Antibody Mutations Against Trehalose PTS II ABC

The target is Trehalose PTS II ABC from Ligilactobacillus acidipiscis.

Target sequence: MALMFGFKKKSSKIELLAPSDGAVIDLSDTSDPVFSTGAMGIGFGLEPTDGSIYAPVAGKVTLIAETKHAIGFETSDGLQVLIHLGIDTVELKGRAFQLDVSQGQRVQAHTKLGTMNLRQIKAAGYKTTILTVITNSGELDLDFDLTTGETQSGRSVAQVTKK

Starting antibody Fv, the first reference, with its heavy chain (HC) and light chain (LC) each numbered straight through: VH: EVQLVESGGGLVQPGGSLRLSCAASGFTSFLTIAHWVRQSPGKGLEWVARIGIRSKDTRYADSVKGRFTISADTSKNTAYLQMNSLRAEDTAIYYCSRADIERFGGMHYWGQGTLVTVSS VL: DIQMTQSPILLSASVGDRVTITCRASQDIGRYLAWYQQRTNGSPRLLIYSASRLQSGVPSRFSGSRSGTDFTLTISSLQPEDEADYYCQQGYTDPQTFGAGTKVEIK

This is the structural model for those sequences.
């Protein structure tokens, strides 16, 4: 037990895992005109090679979009994380997505959430980029360290430090 | 059901300051981008600024950059526009609006506007 | 900046007429185009988002379409309450920009 007067506890570190197999890119390099500006928070893009979707964090599922293309999480550290499956994919009206989790459910990091049909999304003329953002990033004092490039689901691709 | 109410408009001399508020009520969990849009009397619409309510990401029109500051208080569900160094050409009705990220390509809800008059 | 060229500036039509307003973007904006109605002394009201999607509560006589950088708002059967100014707006990039407006008058 550290009873030393004057020492501060270290800031918590939170890992964001890759939500699918693919290539991690900077959020600003994605083609979404809103997410790429940071208007929805800091985060990253992933260009998936597989349609299986996994939780990037442990937490409570706080949001499932009616059209199943977006899932929100709240971590025990108070991060609100959103994954958005593809770009403009609300227009698919739920086609191409199957989710195996419900709002209110607690998940562990790397829990399988469901699938997105990459071929069907592309055939409809939409990009499959997965956007992962911390939607309350402006309300927290966060450092964000991203590792870009090829990855597999469940690998740590970002470290977030809550100061 | 979603309602936006602007306040804080009024008459001010050139070089003066005003702070506009935009209080939102109703269910707004997907309405995460606030905008200010102004309209001079008898004229069209001009975008002024936007903020991601929770991200705090801000963008400004060149005509107001350095003079206006947009901000948001998530706990009060309220966006603000601090207007400094006001000029006659800033005279307009100021509207706030909220955009729904799930329904891209539009400003989905609008307030009734507040008049700002900059005159000697 | 993206310029939104809206035409006509003024349109006079009778109740029941089909009305078409056009808007051209100076560059590709994808589907990130909205249409607004503003009645006299009123605030703007969203009609169409994402180029062609009807906003909740807007009558089905309103529709939007896109061909490349050309966008069209159509009122299939003009009603007296449709007398208003109409604006297009791109949400693709900052600064967000509006067309100059089209005034629709009932003969």
């Amino acid at each position: 037990m550290a009873l030393m007067f004057g020492f501060k506890k270290k800031s918590s570190k939170i890992e964001l895992l890759a939500p699918s197999d693919g290539a991690v890119i900077d959020l600003s390099d994605t083609s979404d005109p809103v997410f790429s500006t940071g208007a929805m928070g800091i985060g990253f893009g992933l260009e998936p090679t597989d349609g299986s979707i996994y939780a990037p964090v442990a937490g409570k599922v706080t949001l499932i979009a009616e059209t199943k293309h977006a899932i929100g999480f709240e971590t025990s550290d108070g991060l609100q994380v959103l994954i958005h499956l593809g770009i403009d994919t609300v227009e698919l009206k739920g086609r191409a997505f199957q989710l195996d989790v419900s709002q209110g459910q607690r998940v562990q990091a790397h829990t399988k959430l469901g699938t997105m049909n990459l071929r069907q999304i592309k055939a409809a003329g939409y990009k499959t980029t997965i956007l992962t953002v911390i939607t309350n990033s402006g309300e927290l004092d966060l450092d964000f360290d991203l590792t870009t490039g090829e990855t597999q689901s469940g690998r740590s691709v970002a470290q977030v430090t809550k100061k | 059901e979603v309602q936006l109410v602007e306040s804080g408009g009024g008459l001010v001399q050139p070089g003066g300051s005003l702070r506009l508020s935009c209080a939102a009520s109703g269910f707004t969990s997907f309405l995460t981008i606030a905008h200010w849009v102004r309209q001079s009397p008898g004229k069209g619409l001009e975008w002024v600024a936007r903020i991601g309510i929770r991200s705090k990401d801000t963008r400004y029109a060149d005509s107001v950059k350095g003079r206006f500051t947009i901000s948001a208080d998530t706990s009060k569900n309220t966006a603000y526009l601090q207007m400094n160094s006001l000029r006659a050409e800033d005279t307009a009705i100021y509207y706030c609006s909220r955009a729904d990220i799930e329904r891209f390509g539009g400003m989905h809800y609008w307030g009734q506007g507040t008049l700002v008059t900059v005159s000697s | 900046d993206i310029q939104m060229t809206q035409s006509p500036i003024l349109l006079s039509a009778s109740v029941g007429d089909r009305v078409t307003i056009t808007c051209r973007a100076s560059q590709d904006i994808g589907r990130y185009l909205a249409w607004y109605q503003q009645r006299t002394n009123g605030s703007p009201r969203l009609l169409i988002y994402s180029a062609s999607r009807l906003q909740s509560g807007v009558p089905s006589r309103f529709s939007g379409s896109r061909s490349g950088t050309d966008f069209t708002l159509t009122i299939s059967s003009l009603q007296p309450e449709d007398e208003a100014d109409y604006y297009c707006q791109q949400g693709y990039t900052d600064p967000q920009t509006f067309g100059a407006g089209t005034k629709v008058e009932i003969k």

Every structure and every outcome here is computed by a model, and none has been confirmed by experiment.

1. Q: Weaker or stronger, by prediction: the binder with HC F30L and R50Q? In the reference, Phe30 in CDR-H1 packs against the target's Leu63, and Arg50 in CDR-H2 hydrogen-bonds to the target's Thr37.
A: Weaker. Neither Leu30 nor Gln50 keeps a steady contact with the target. Glutamine is shorter than arginine and carries no charge, which may be why the Thr37 bond goes, but the two mutations come together and the loss can't be divided between them. The reference stays as it is.

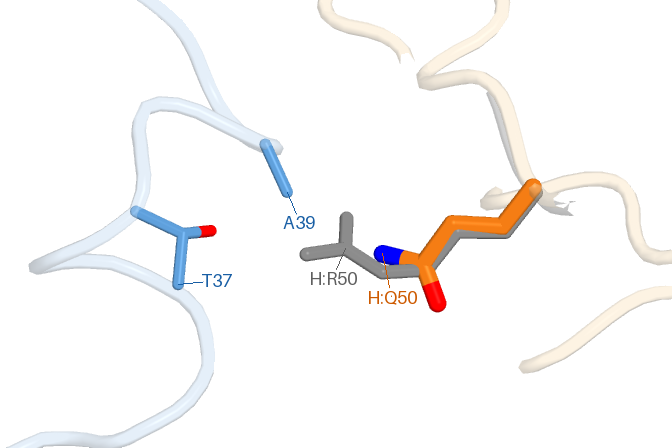
HC R50Q near the target's Thr37 and Ala39, with the old side chain in gray, the new one in orange and the target's residues in blue. Throughout, dashed lines are the polar contacts of just the one model drawn; some don't hold up in repeat predictions, and the text doesn't count them.

2. Q: What happens to predicted affinity for the target when HC S55Y and LC Y32R are introduced into the binder? Ser55, in CDR-H2, hydrogen-bonds to the backbone of the target's Ala39, packs on Met40 and shares a backbone-to-backbone hydrogen bond with Gly138. Tyr32, in CDR-L1, packs on the target's Pro33 and Asp88 and hydrogen-bonds to Asp88.
A: Affinity falls, and by a large margin. The model can't place either new side chain reliably, so there are no new contacts to read. Tyrosine is far bulkier than serine, and crowding at position 55 is a fair guess, though Arg32 may share the blame. The reference is unchanged.

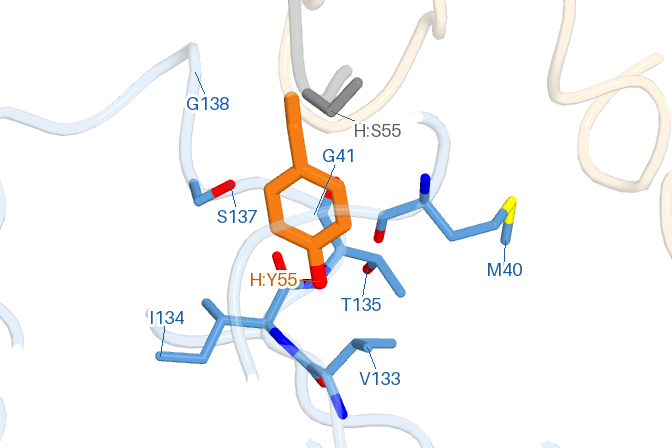
HC S55Y laid onto the earlier design's pose, near the target's Met40, Gly41, Thr135 and Gly138.

3. Q: Is predicted binding better after HC G52D, or not? Gly52 sits in CDR-H2 and lies only lightly against the target's Ala39.
A: Not. It's much worse. Again the model gives no dependable position for the new residue, so the contacts can't explain the drop. Aspartate adds both bulk and negative charge where glycine has no side chain at all, and either could be the trouble. This mutation is not carried forward.

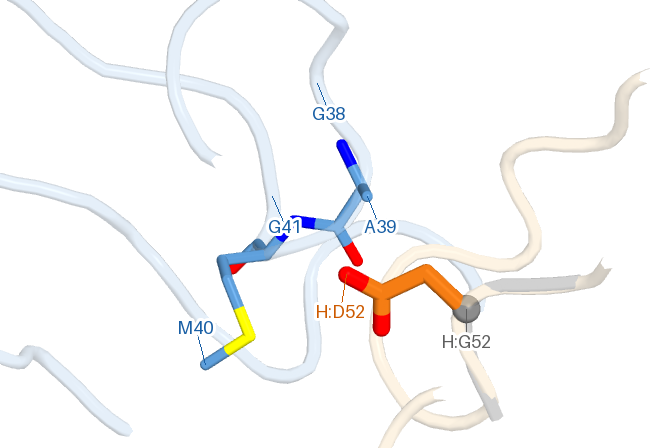
HC G52D laid onto the earlier design's pose, near the target's Gly38, Ala39, Met40 and Gly41.

4. Q: If HC R54K were made, would you call the result a stronger or weaker binder, by prediction? Arg54, in CDR-H2, is busy: it hydrogen-bonds to the target's Gln80, packs on Asn136 and Glu139, forms a salt bridge with Glu139, and shares a backbone-to-backbone hydrogen bond with Gly138.
A: Neither; comparable to before. Lys54 keeps the bonds to Gln80 and Gly138 and still packs on Glu139. It gives up the salt bridge and picks up Thr135, by packing and by a hydrogen bond. Lysine is also long and positively charged, so the exchange plausibly evens out. The reference stays.

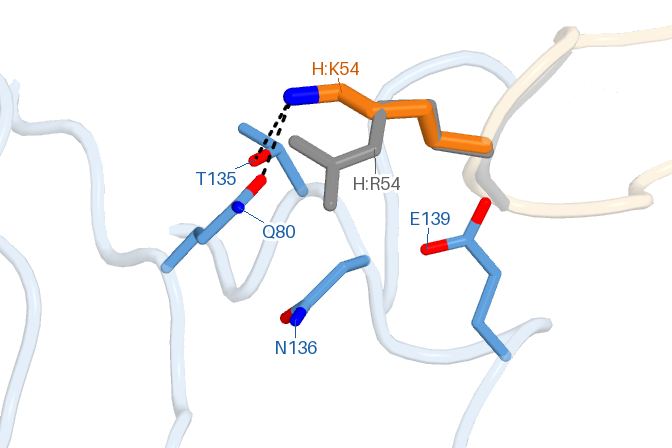
HC R54K near the target's Gln80, Thr135, Asn136 and Glu139.

5. Q: Weaker or stronger, as modelled: the binder with HC E102Y? Glu102, in CDR-H3, hydrogen-bonds to the target's His69.
A: Weaker. Tyr102 packs on the target's Ala65 and His69, and nearby HC Phe104 gains a contact with Phe35, but the hydrogen bond to His69 is gone. The likely reading is that the added packing does not repay that lost polar contact. The reference keeps Glu102.

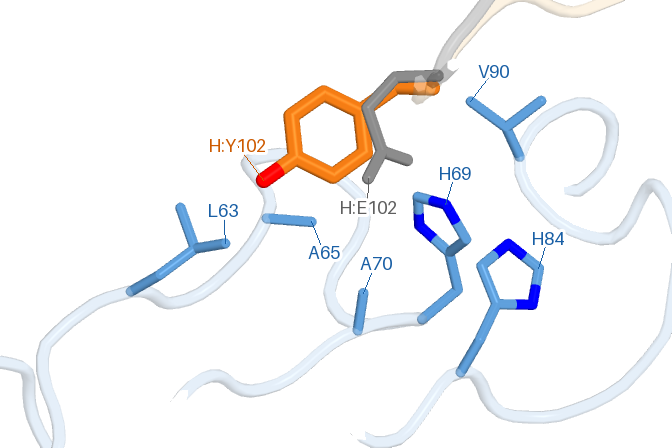
HC E102Y near the target's Leu63, Ala65, His69 and Val90.

6. Q: What happens to predicted affinity when HC R54G, LC G91L and LC D94E are introduced together? Arg54 has the contacts described in design 4. In CDR-L3, Gly91 only grazes the target's Pro33, and Asp94 has no steady contact.
A: Affinity rises. Gly54 keeps just the backbone bond to Gly138. Leu91 still grazes Pro33, and Glu94 now lightly meets Thr37. Elsewhere, HC Lys56 forms a salt bridge with the target's Glu139, Arg50 packs on Ala39 and Phe104 on Phe35, while Asp57 lets go of Ala39. Lys56 may be making up for the charge lost with Arg54, but no single mutation can claim the gain. All three are carried forward in a new reference.

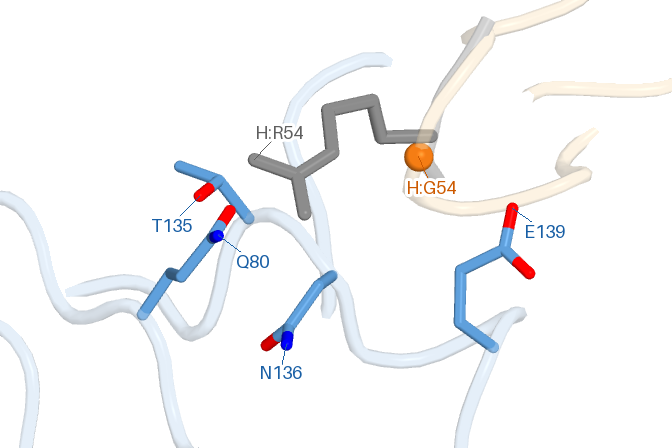
HC R54G near the target's Gln80, Thr135, Asn136 and Glu139.

7. Q: Is predicted binding better after HC F30V and LC R31E, or not? Phe30 packs on the target's Leu63; Arg31, in CDR-L1, packs on and hydrogen-bonds to Tyr126.
A: Not better; unchanged. Val30 brushes Gln80, and Glu31 holds nothing steadily. HC Leu31 and Phe104 both gain packing on the target's Met40, while LC Arg53 ends up near Lys93, a like charge. The new Met40 packing may offset what is lost. Neither mutation is kept.

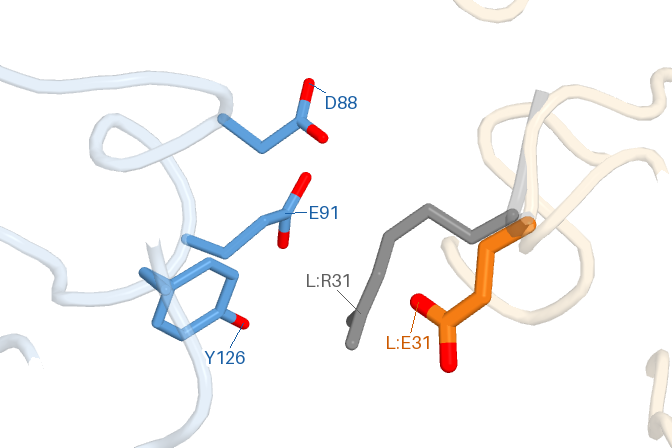
LC R31E near the target's Asp88, Glu91 and Tyr126.

8. Q: If HC K56R were made, would you expect a stronger or weaker binder? Lys56, in CDR-H2, packs on the target's Gly138 and forms the salt bridge with Glu139.
A: Neither; comparable to before. Arg56 still packs on Gly138, but the salt bridge is no longer seen. Arginine keeps the positive charge close to an acidic residue, which may be why the predicted cost is so small. The reference keeps Lys56.

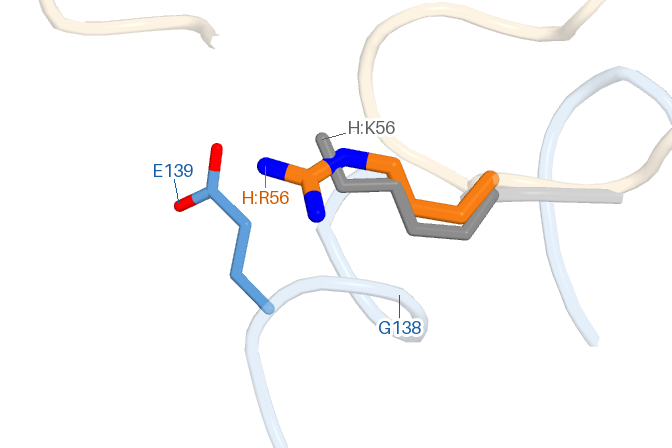
HC K56R near the target's Gly138 and Glu139.

9. Q: Weaker or stronger, by prediction: the binder with HC G54A? Gly54 offers only its backbone, bonded to the backbone of the target's Gly138.
A: Weaker. Ala54 keeps that same bond, while Phe104 loses its packing on Phe35. The listed contacts explain little of this; perhaps even one small added side chain is unwelcome here. Gly54 stays in the reference.

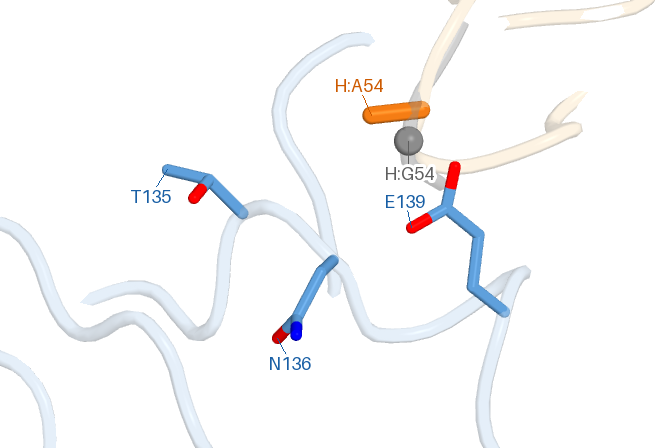
HC G54A near the target's Thr135, Asn136 and Glu139.

10. Q: What happens to modelled affinity when HC G54A returns, now paired with LC R31N? The reference still has Gly54 with its bond to Gly138, and Arg31 packing on and hydrogen-bonding to Tyr126.
A: Affinity falls. Ala54 keeps the backbone bond and this time packs on the target's Asn136; Asn31 touches nothing steadily. Asparagine is shorter than arginine and uncharged, which could explain the lost Tyr126 contacts. Since G54A is also predicted to be weaker alone, how much R31N adds is unclear. The reference holds.

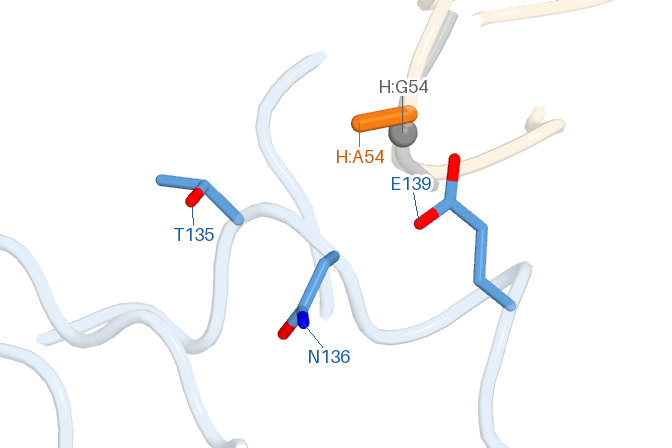
HC G54A, from the design that also carries LC R31N, near the target's Thr135, Asn136 and Glu139.

11. Q: Is predicted binding better after HC G54S and D57K, or not? Gly54 has its backbone bond to Gly138, and its CDR-H2 neighbor Asp57 packs on the target's Gly38.
A: Not. It's far worse. Ser54 has only light contacts, with Thr135, Asn136, Gly138 and Glu139, and the steady backbone bond is gone. Lys57 still packs on Gly38. HC Ile33 loses Met40, and Phe104 trades Phe35 for Pro33. D57K also reverses a charge, which may matter, but the two mutations can't be separated. The reference is unchanged.

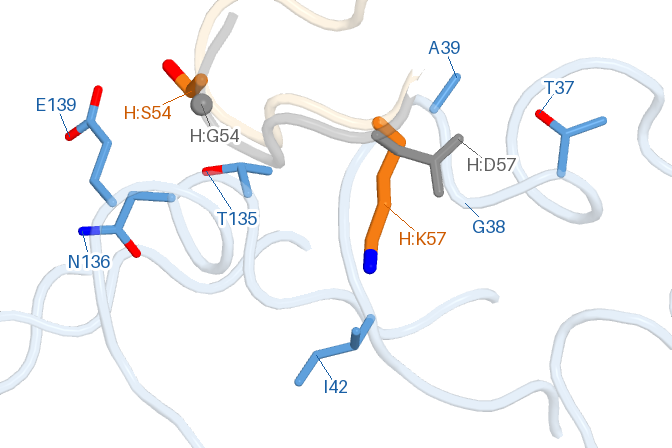
HC G54S and D57K near the target's Gly38, Ala39, Asn136 and Glu139.

12. Q: If HC K56L and D57Q were made, would you call the result a stronger or weaker binder, by prediction? Lys56 packs on the target's Gly138 and salt-bridges Glu139; Asp57 packs on Gly38.
A: Weaker. Leu56 and Gln57 keep the packing, but leucine has no charge to offer Glu139. That may be the difference from K56R, though D57Q removes a charge too and could contribute. HC Thr74 newly packs on Glu139 and Glu102 hydrogen-bonds to His69, while Ile33 loses Met40. Neither mutation is kept.

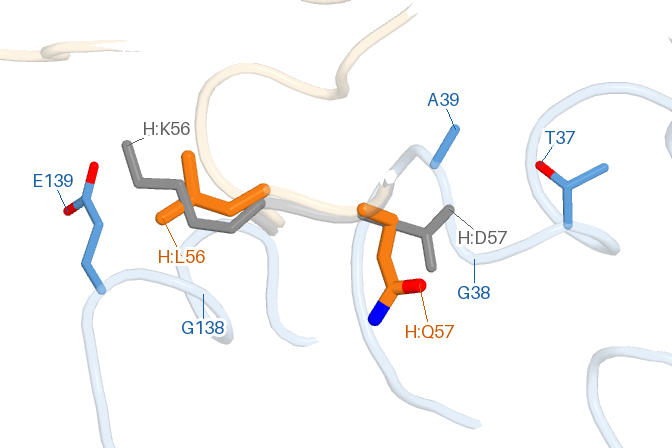
HC K56L and D57Q near the target's Gly38, Ala39, Gly138 and Glu139.

13. Q: Weaker or stronger, as modelled: the binder with HC R50L, HC S55G and LC L91Y? Arg50 hydrogen-bonds to the target's Thr37 and packs on Ala39. Ser55 hydrogen-bonds to the backbone of Ala39, and its own backbone bonds with those of Thr135 and Gly138. Leu91 only grazes Pro33.
A: Weaker, by a wide margin. None of the three new residues can be placed with any assurance, so the contacts are silent. Leucine and glycine both lack the polar side chains they replace, a plausible cause, but the three mutations are not untangled. The reference stays.

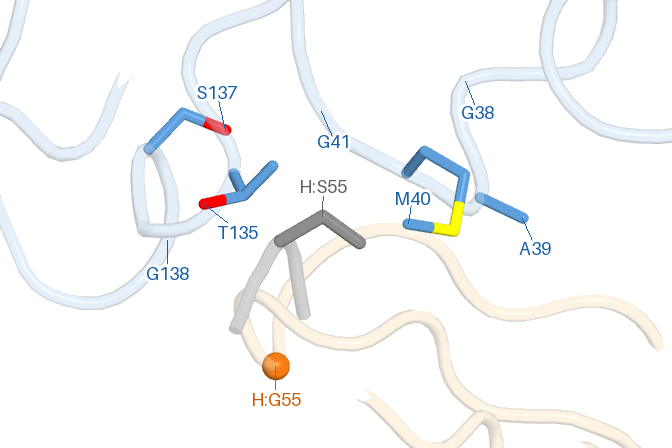
HC S55G laid onto the earlier design's pose, near the target's Ala39, Met40, Thr135 and Gly138.

14. Q: What happens to predicted affinity when LC Y32W is introduced into the binder? Tyr32 packs on the target's Pro33 and Asp88 and hydrogen-bonds to Asp88.
A: Affinity holds steady. Trp32 packs on Pro33 and Val34 and leaves Asp88. HC Phe104 gains Met40 as Ile33 loses it, and two like-charge pairs draw close: HC Glu102 with the target's Glu66, and LC Arg53 with Lys93. Tryptophan is still a large aromatic, so its packing may cover for the lost hydrogen bond. The reference keeps Tyr32.

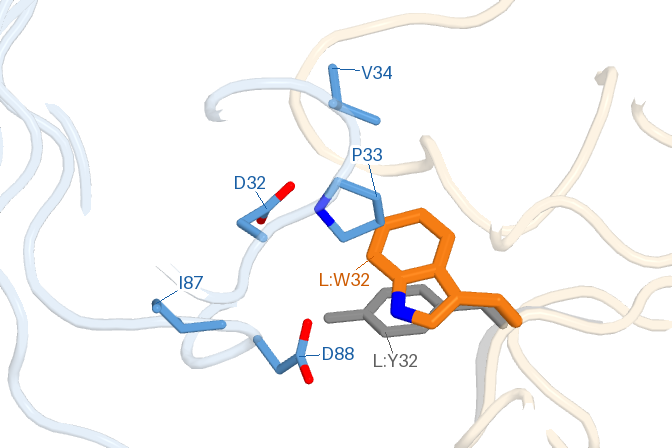
LC Y32W near the target's Pro33, Val34 and Asp88.

15. Q: Is predicted binding better after HC F30N and LC Y92Q, or not? Phe30 packs on the target's Leu63, and Tyr92, in CDR-L3, lightly touches Pro33.
A: Better, yes. Asn30 now sits lightly against Gln80, and Gln92 touches Pro33 as lightly as before. HC Leu31 gains packing on Met40, though LC Arg53 again nears Lys93. A polar residue beside polar Gln80 is a reasonable match, but the two mutations share the credit. Both go into a new reference.

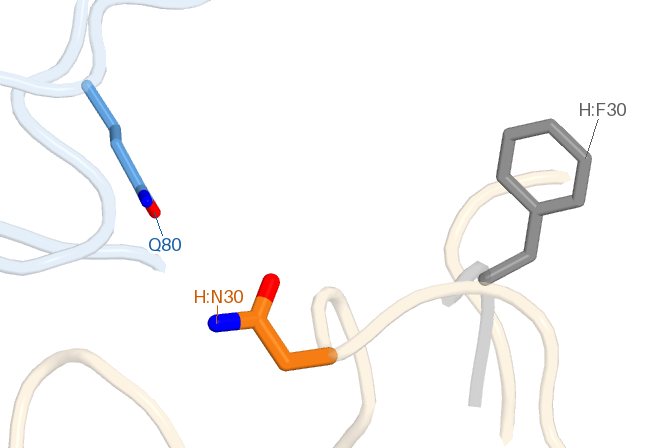
HC F30N near the target's Gln80, with the old binder laid onto the new pose.

16. Q: If HC E102L were made, would you call the result a stronger or weaker binder, by prediction? In the current reference, Glu102 has only light contacts with the target's Ala65, His69 and Val90.
A: Stronger. Leu102 packs on Leu63, and Phe104 shifts its packing from Val34 and Phe35 to Val90 and Glu91. Leucine is nonpolar, like Leu63, which likely helps, and here it replaces no steady hydrogen bond. The mutation is carried forward.

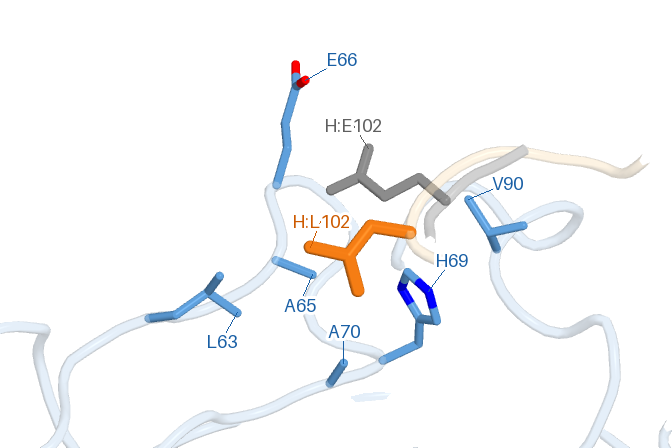
HC E102L near the target's Leu63, Ala65, His69 and Val90.

That last design is the overall best, predicted to bind far better than the start. It carries HC F30N, R54G and E102L, and LC G91L, Y92Q and D94E.

Final design, HC and LC: VH: EVQLVESGGGLVQPGGSLRLSCAASGFTSNLTIAHWVRQSPGKGLEWVARIGIGSKDTRYADSVKGRFTISADTSKNTAYLQMNSLRAEDTAIYYCSRADILRFGGMHYWGQGTLVTVSS VL: DIQMTQSPILLSASVGDRVTITCRASQDIGRYLAWYQQRTNGSPRLLIYSASRLQSGVPSRFSGSRSGTDFTLTISSLQPEDEADYYCQQLQTEPQTFGAGTKVEIK

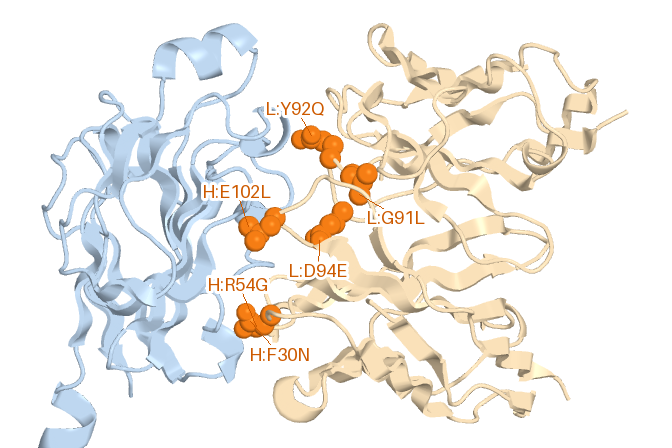
The whole final complex, with the target in pale blue, the binder in pale orange and the side chains that differ from the start as orange spheres.

So what does this target want from a binder? The predictions favor a CDR-H2 that fits closely and stays polar. Arg50 reaches Thr37 and Ala39, and Ser55 reaches the backbone of Ala39; designs that replace either one fare worse, though always alongside other mutations. Position 52 favors glycine over aspartate. Position 54 accepts arginine, lysine or glycine, but once glycine is there, alanine is weaker, and serine is too in its one pairing. Position 56 favors a positive charge facing Glu139. Asp57 is best left alone, though it is never tested by itself.

In CDR-H1, position 30 does not need an aromatic: asparagine appears in a stronger design and hydrogen-bonds to Gln80 in the final model. In CDR-H3, position 102 favors leucine against Leu63 over the bulkier tyrosine, which was tried in an earlier reference, while Phe104 supplies packing on Val90 and Glu91. In the light chain, position 32 favors a large aromatic against Pro33, and in the final model Arg31 and Arg53 both pair with Glu91. The changes in CDR-L3 come only in company, so their own worth stays open. What to avoid, on these predictions, is new bulk or negative charge at Gly52, side chains added at Gly54, and the loss of positive charge near Glu139.